The surface that the binder covered on ribosomal protein bL21 from Acidimicrobiales was built mainly from β-strands and their adjoining loops, with hydrophobic side chains lying among polar and positively charged ones. The binder was an 82-residue minibinder that met this surface with both helices and strands. All structures and binding effects described here were computed, and none was measured.

Target sequence: MYAVVISGGKQYRVEEDQVLDVELVGEEGSSVDLVPVMLVDGKTVLATPSELQDVEVKAEILGRKKGKKINGFTYKNKSNQRRRWGHRQNYNEIKITQISRKS

Starting binder sequence: DDDDEELFLSSEEYVRLIRRVLERLLKRRLAKAGSGAARARLRRKYRKALSIARSVAGNFPETIIEKETLEEQAFDIFEAVQ

A model of the two together, with the target as the first chain:
């Protein structure tokens, strides 16, 4: 079972007990709820708001990591020139503590 | 390093890119299908996967996503549906 969550406008594929880096979401030792946009559980895929309303994705903030190089988007397609200028260089390391479906 | 290509997509662009990946997967599976029933099942699987991708896109007006993650999403949706 895994979820896809959106945080800071970016999508992440997450599983329980996974550790990953995300844009800053809070202080070390705090817990946060992440917003699911999809859940995959065996042969079941939850994708609509009514299906996802009872899905919970919880994470613990383990700490802050060193800044990453700031980039605008690397474009191969010039039809959309929106860029993420001023993107923060720092990330939180988080651990996914729970992915659950309420019945 | 910098091999992670991030895409800034509207929900419509997200669906279009997912669809391209699903079409590629479908073509590869159809080339190996041995029966008309197997081919019909694969086409139904594709339509279900695309419908799910459209539902996912309904949860955001726009998204940032790494190209690899988008492609993995499409593959996982396709494999999960029957």
């Amino acid at each position: 079972m895994y979820a896809v969550v959106i945080s800071g406008g970016k999508q992440y594929r997450v599983e329980e007990d996974q550790v990953l880096d995300v844009e800053l979401v809070g202080e070390e030792g705090s817990s946060v709820d992440l917003v699911p946009v999809m859940l995959v559980d065996g042969k079941t895929v939850l994708a609509t708001p009514s299906e996802l309303q009872d899905v919970e994705v919880k994470a613990e903030i383990l700490g802050r990591k060193k800044g990453k190089k700031i980039n605008g988007f690397t474009y191969k397609n010039k039809s959309n020139q929106r860029r993420r200028w001023g993107h923060r260089q720092n990330y939180n390391e988080i651990k996914i503590t729970q992915i659950s479906r309420k019945s | 390093d910098d091999d992670d290509e991030e895409l800034f997509l509207s929900s419509e662009e997200y669906v279009r890119l997912i669809r391209r990946v699903l079409e590629r997967l479908l073509k590869r599976r159809l080339a190996k299908a041995g029966s008309g029933a197997a081919r019909a099942r694969l086409r139904r699987k594709y339509r279900k996967a695309l419908s799910i991708a459209r539902s996912v896109a309904g949860n955001f007006p726009e998204t940032i996503i790494e190209k690899e993650t988008l492609e993995e999403q499409a593959f996982d949706i396709f494999e999960a549906v029957q």

Every swap was made in the binder, and each mutant was compared with the parent sequence, meaning the best design up to that point.

For Leu7Ile/Phe60Tyr, predicted binding to the target was much lower. Binder position 7 made no stable contact in either form. Phe60, in a binder loop, had rested against the target's Ile6, Gln11 and Val37. Tyrosine lost Gln11, the pose shifted, and the binder's Asn59 let go of target Val37. The added hydroxyl may have suited this largely hydrophobic spot poorly.

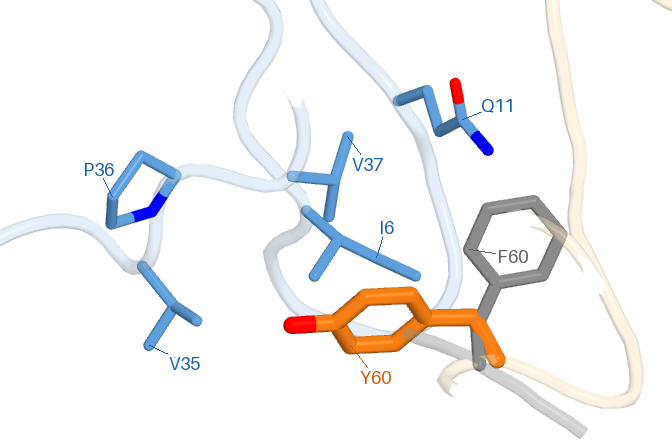
Phe60Tyr near target Ile6, Gln11 and Val37, with the old side chain gray, the new one orange and target residues blue. These views use one predicted model apiece and draw its polar contacts as dashes; some don't hold up in repeat predictions, and the text doesn't count them.

Next to the parent sequence, the Phe8Ala/Glu62Trp/Thr63Ile mutant was predicted to bind far worse. In the binder's strands, Phe8 had lain against target Arg84, Glu62 had grazed target Ile6, and Thr63 had hydrogen-bonded to target Gln11. Isoleucine has no hydroxyl for that bond, but the mutant could not be placed reliably, so the cause stayed uncertain.

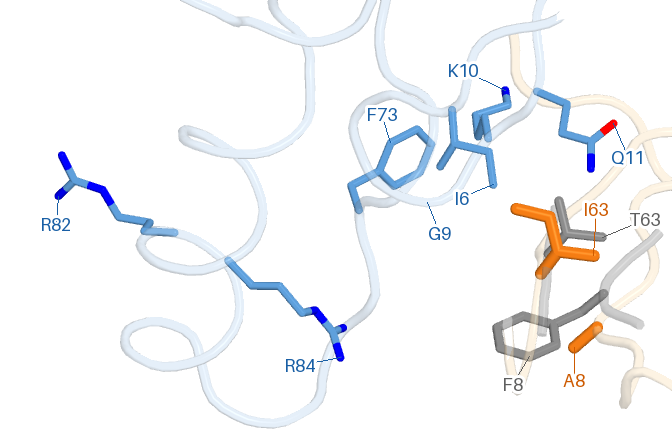
Thr63Ile and Phe8Ala, with target Ile6, Gln11 and Arg84.

When the binder took on Asp2Tyr/Phe60Leu, its predicted engagement was severely impaired. Binder position 2 stayed off the interface. Leu60 reached only the target's Ile6, and the binder's Asn59 again lost target Val37. Leucine is hydrophobic, but probably too small to stand in for the ring.

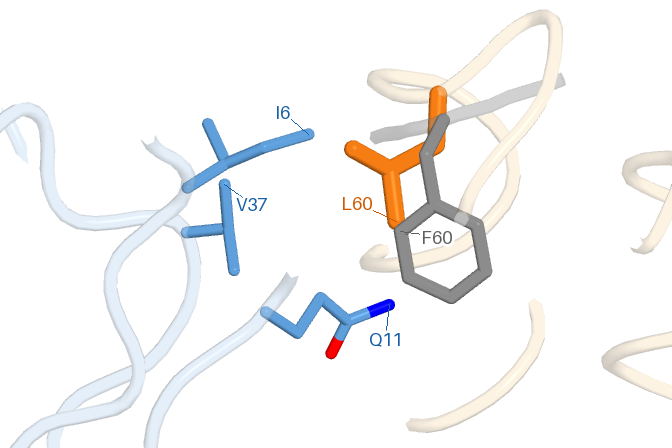
Phe60Leu, with target Ile6, Gln11 and Val37.

When it came to Glu6Tyr/Ile64Val/Asp76Glu, modeled binding got worse. Tyr6 still touched the target's Lys10 but could form no salt bridge, and the binder's Glu66 lost its own bridge to that lysine as the pose moved. Val64 kept the backbone hydrogen bonds to target Gly9 and Gln11 but lost side-chain contact with Gly9 and Arg84, while Glu76 behaved like aspartate. The losses along the binder's strands seemed the likelier cause.

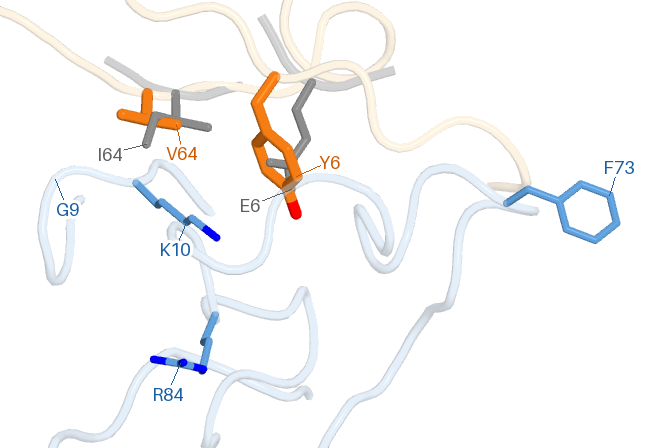
Ile64Val and Glu6Tyr, with target Gly9, Lys10 and Arg84.

The Asp2Gln/Phe60Ile mutant lost a great deal of predicted affinity. Binder position 2 again made no lasting contact, while Ile60 held only the target's Ile6 in a shifted pose. Taken with tyrosine and leucine, this suggested a site fitted to phenylalanine's flat, nonpolar ring, although position 60 was never changed alone.

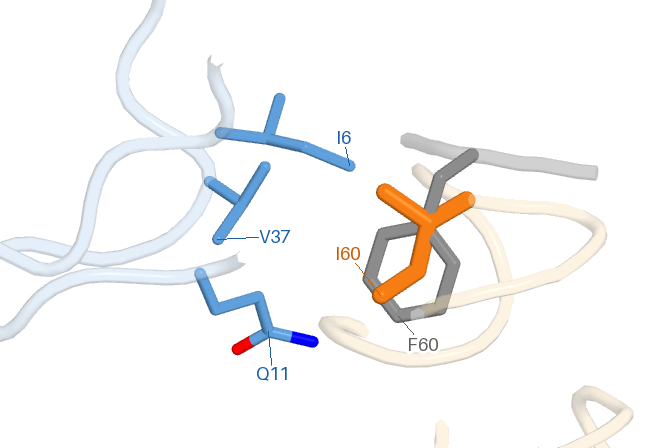
Phe60Ile, with target Ile6, Gln11 and Val37.

Modeling suggested that, upon Glu62Gln/Gln73Ser/Ile77Tyr, the binder lost much of its affinity. Gln73, in the binder's third helix, had touched target Val4 and hydrogen-bonded to target Gln11. Serine did neither, presumably being too short. Gln62 still skimmed target Ile6 and Tyr77 still met target Met38, but the pose shifted and the binder's Phe60 lost target Val37.

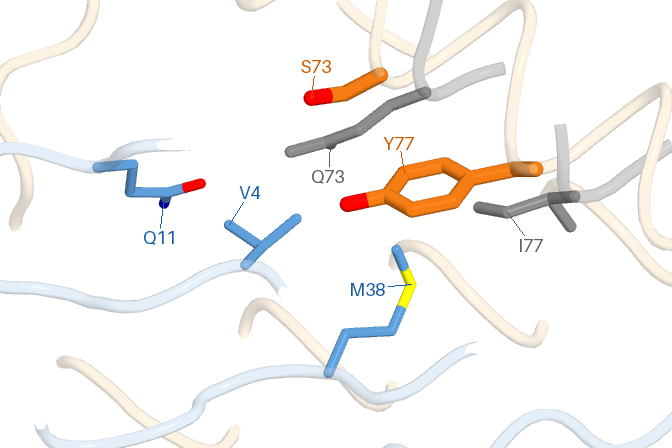
Gln73Ser and Ile77Tyr, with target Val4, Gln11 and Met38.

For Asp2Pro/Asp76Ala, predicted binding was steady. Binder position 2 remained out of contact. Asp76, in the third helix, had made a hydrogen bond to the target's Tyr2 and a salt bridge to its Arg13, whereas alanine only brushed Tyr2 in an altered pose. Those bonds apparently added little, perhaps because water competes well for exposed polar groups. The parent sequence was kept.

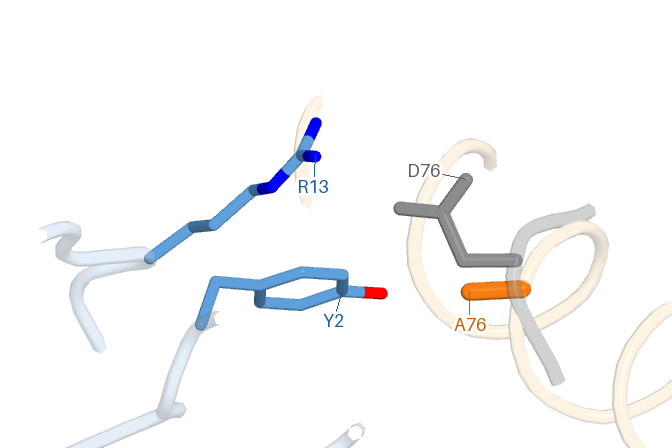
Asp76Ala, with target Tyr2 and Arg13.

Next to the parent sequence, the Asp2Ala/Thr69Leu mutant was predicted to bind far better. Thr69, in the third helix, had made no lasting contact, but leucine settled against the target's Val4, Gln11, Tyr12 and Arg13. The binder's Glu72 also gained a salt bridge to target Arg13, and its Val56 reached target Ala47. With position 2 still away from the target, the likeliest explanation was that leucine covered nonpolar surface beyond threonine's reach. This mutant became the parent sequence.

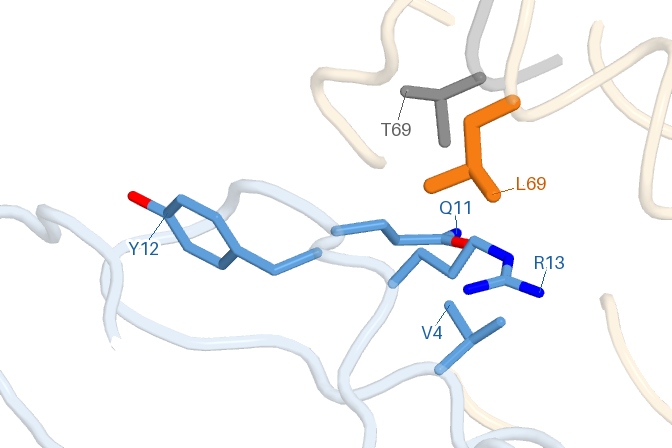
Thr69Leu, with target Val4, Gln11, Tyr12 and Arg13.

When the binder took on Ser55Leu/Gln73Phe, its engagement was expected to be badly impaired. In the second helix, Leu55 met target Thr48 in place of Ala47. Phe73 lost the hydrogen bond to target Gln11 and the contact with Met38, and only grazed Val4. New contacts elsewhere did not compensate. As with serine, the result suggested that position 73 needed glutamine's combination of reach and a polar tip.

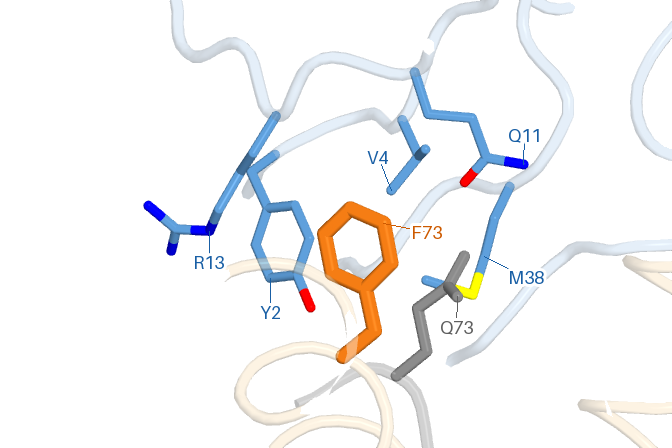
Gln73Phe, with target Val4, Gln11 and Met38.

When it came to Asp1Gly/Glu72Asp, modeled binding stayed about where it was. Binder position 1 had no stable contact either way. The shorter Asp72 lost the salt bridge to target Arg13, so that bridge was probably not the main source of the earlier gain. Neither swap was carried forward.

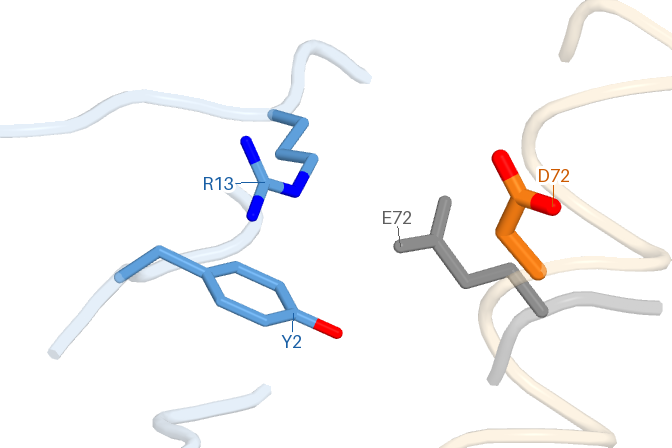
Glu72Asp, with target Tyr2 and Arg13.

The Glu5Val/Val56Ile mutant lost predicted affinity. Binder position 5 stayed clear of the target, and Ile56, in the second helix, met target Met38 and Ala47 just as valine had. The contacts did not explain the decline.

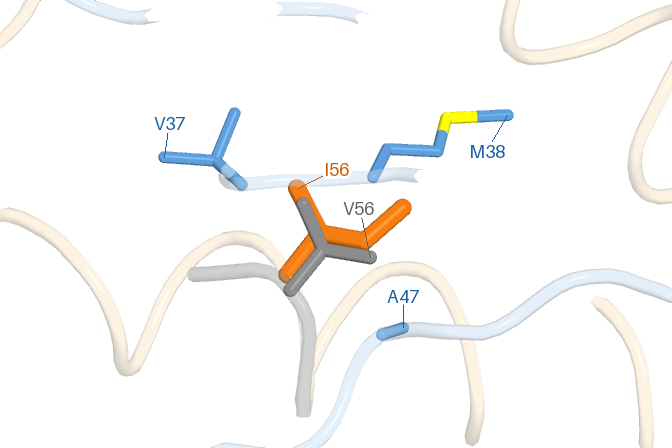
Val56Ile, with target Val37, Met38 and Ala47.

Modeling suggested that, upon Phe8Tyr/Asn59Glu, the binder's affinity fell sharply. Asn59, in the second helix, had hydrogen-bonded to the backbone of target Val37 and Ala47. Glu59 lost those bonds and lay against target Pro49, while the binder's Phe60 lost target Val37. An amide can donate hydrogen bonds to backbone carbonyls and a carboxylate cannot, which may have outweighed the new contact between Tyr8 and target Arg82.

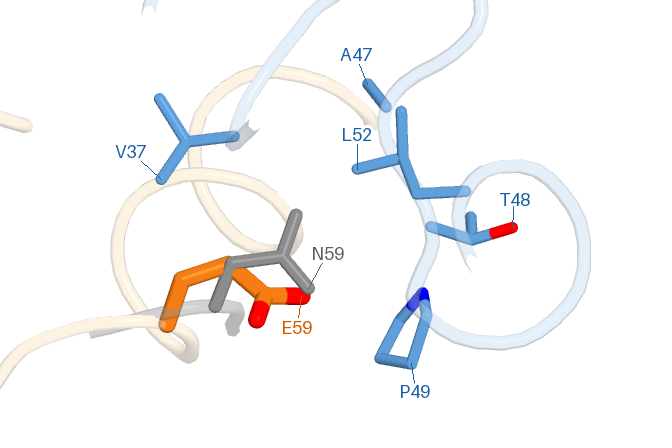
Asn59Glu, with target Val37, Ala47 and Pro49.

For Glu5Arg/Glu6Arg, predicted binding was essentially unchanged. Arg5 found no stable partner, and Arg6 replaced a salt bridge to target Lys10 with a nearby like charge. That bridge therefore looked dispensable, and an unlikely sole cause of the decline in the Glu6Tyr mutant. The parent sequence stood.

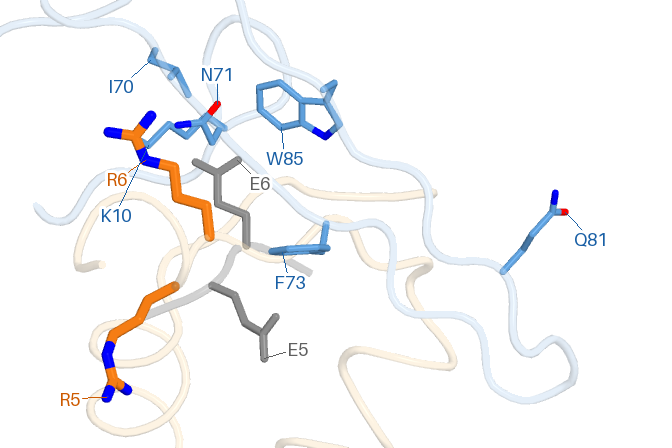
Glu6Arg and Glu5Arg, with target Lys10, Phe73 and Trp85.

Next to the parent sequence, the Ser55Ala/Ile65Gly/Glu72Arg mutant was predicted to bind worse. Ala55 kept its contact with target Ala47, but Gly65 lost target Gln11, Arg72 lost target Arg13, and the binder's Glu66 lost its bridge to target Lys10. Since losing the Arg13 bridge had been tolerated, likelier causes were glycine loosening the binder's strand or the new positive charge near Arg13.

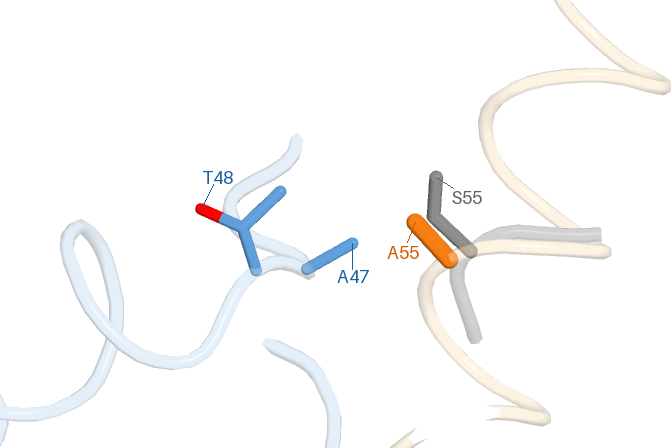
Ser55Ala, with target Ala47 and Thr48.

When the binder took on Phe8Asp/Ile77Pro, its predicted engagement was greatly impaired. No trustworthy placement emerged. Phe8 had no lasting target contact in this parent sequence, whereas Ile77 had rested on target Met38. Proline may have disrupted the third helix, though aspartate could also have unsettled the first strand.

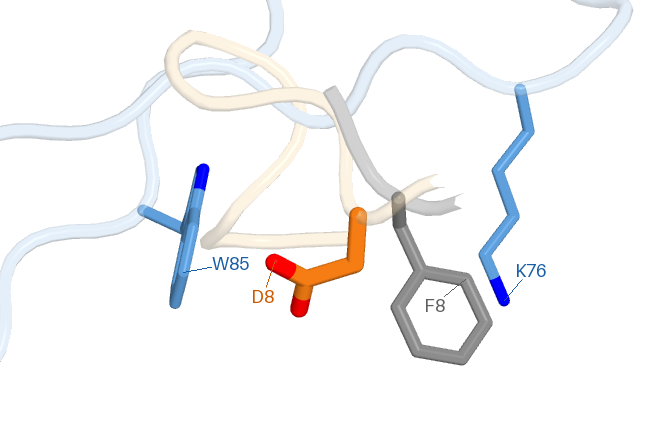
Phe8Asp laid onto the parent sequence's pose, with target Lys76 and Trp85.

When it came to Ile65Val/Val81Glu/Gln82Asn, modeled binding got better. Val65 preserved the contact with target Gln11, and the binder's previously unengaged tail took hold. Glu81 made a backbone-to-backbone hydrogen bond with target Lys43, while Asn82 touched target Thr44 and hydrogen-bonded to the backbone of Val45. The binder's Glu79 also gained a salt bridge to target Lys43, and its Ala80 moved onto target Val45. Anchoring the tail probably helped, though no swap could be credited alone. All were carried into the new parent sequence.

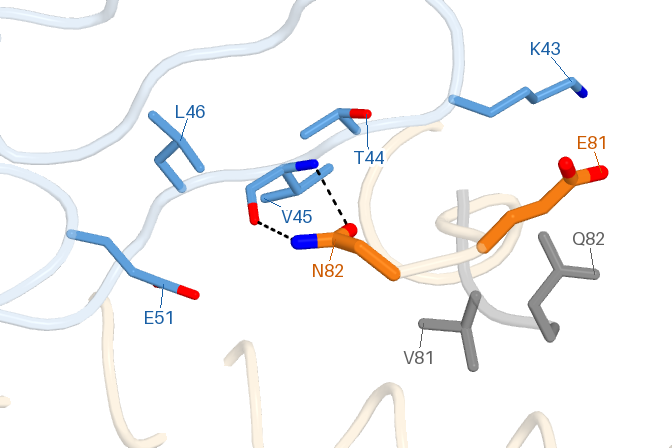
Gln82Asn and Val81Glu, with the old binder laid onto the new pose beside target Lys43, Thr44 and Val45.

The Glu5Ile/Thr63His/Asp76Tyr mutant lost much of its predicted affinity. Ile5 gave up a faint contact with target Tyr75, His63 kept a hydrogen bond to target Gln11 but lost threonine's close fit, and Tyr76 retained target Tyr2 and Val40. The binder's Ser55, Val56 and Asn59 each lost an interaction with the target, suggesting that the added bulk disturbed the seating of the second helix.

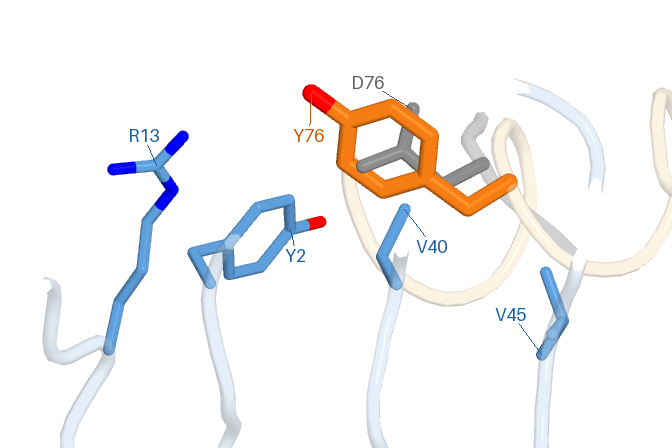
Asp76Tyr, with target Tyr2, Arg13 and Val40.

The best design overall carried Asp2Ala/Ile65Val/Thr69Leu/Val81Glu/Gln82Asn. It was predicted to bind far better than the starting binder, with a confidently modeled interface.

Final binder sequence: DADDEELFLSSEEYVRLIRRVLERLLKRRLAKAGSGAARARLRRKYRKALSIARSVAGNFPETIVEKELLEEQAFDIFEAEN

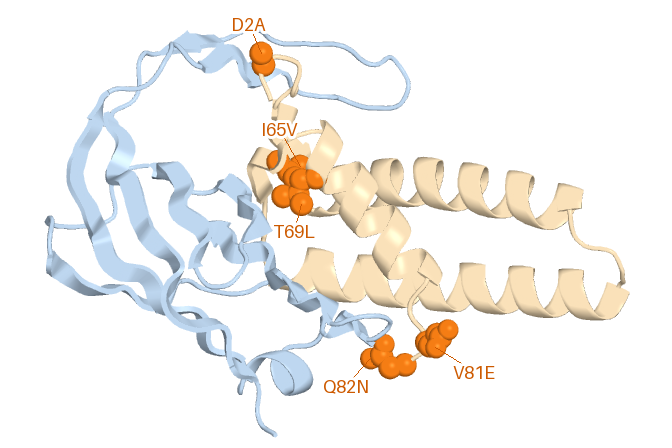
The whole final complex, with the target pale blue, the binder pale orange and side chains that differ from the start as orange spheres.

The predictions favored a binder that surrounded the target's Gln11 and covered the hydrophobic residues nearby. That meant leucine at binder position 69 against target Val4 and Tyr12, phenylalanine at 60 against target Ile6 and Val37, and modest aliphatic side chains at 56 and 77 against target Met38. The preferred polar groups were precisely placed ones: the binder's Thr63 and Gln73 for target Gln11, and its Asn59 for the backbone of target Val37 and Ala47. Backbone bonds from binder Ile64 to target Gly9 and Gln11, and a polar tail along target Lys43 to Val45, completed the interface.

Salt bridges from binder positions 6, 72 and 76 appeared individually expendable. The predictions argued against replacing binder Phe60, Asn59 or Gln73, adding bulk at 63, or putting glycine in the contacting strand or proline in the third helix, although each of these warnings rested on mutants with more than one swap.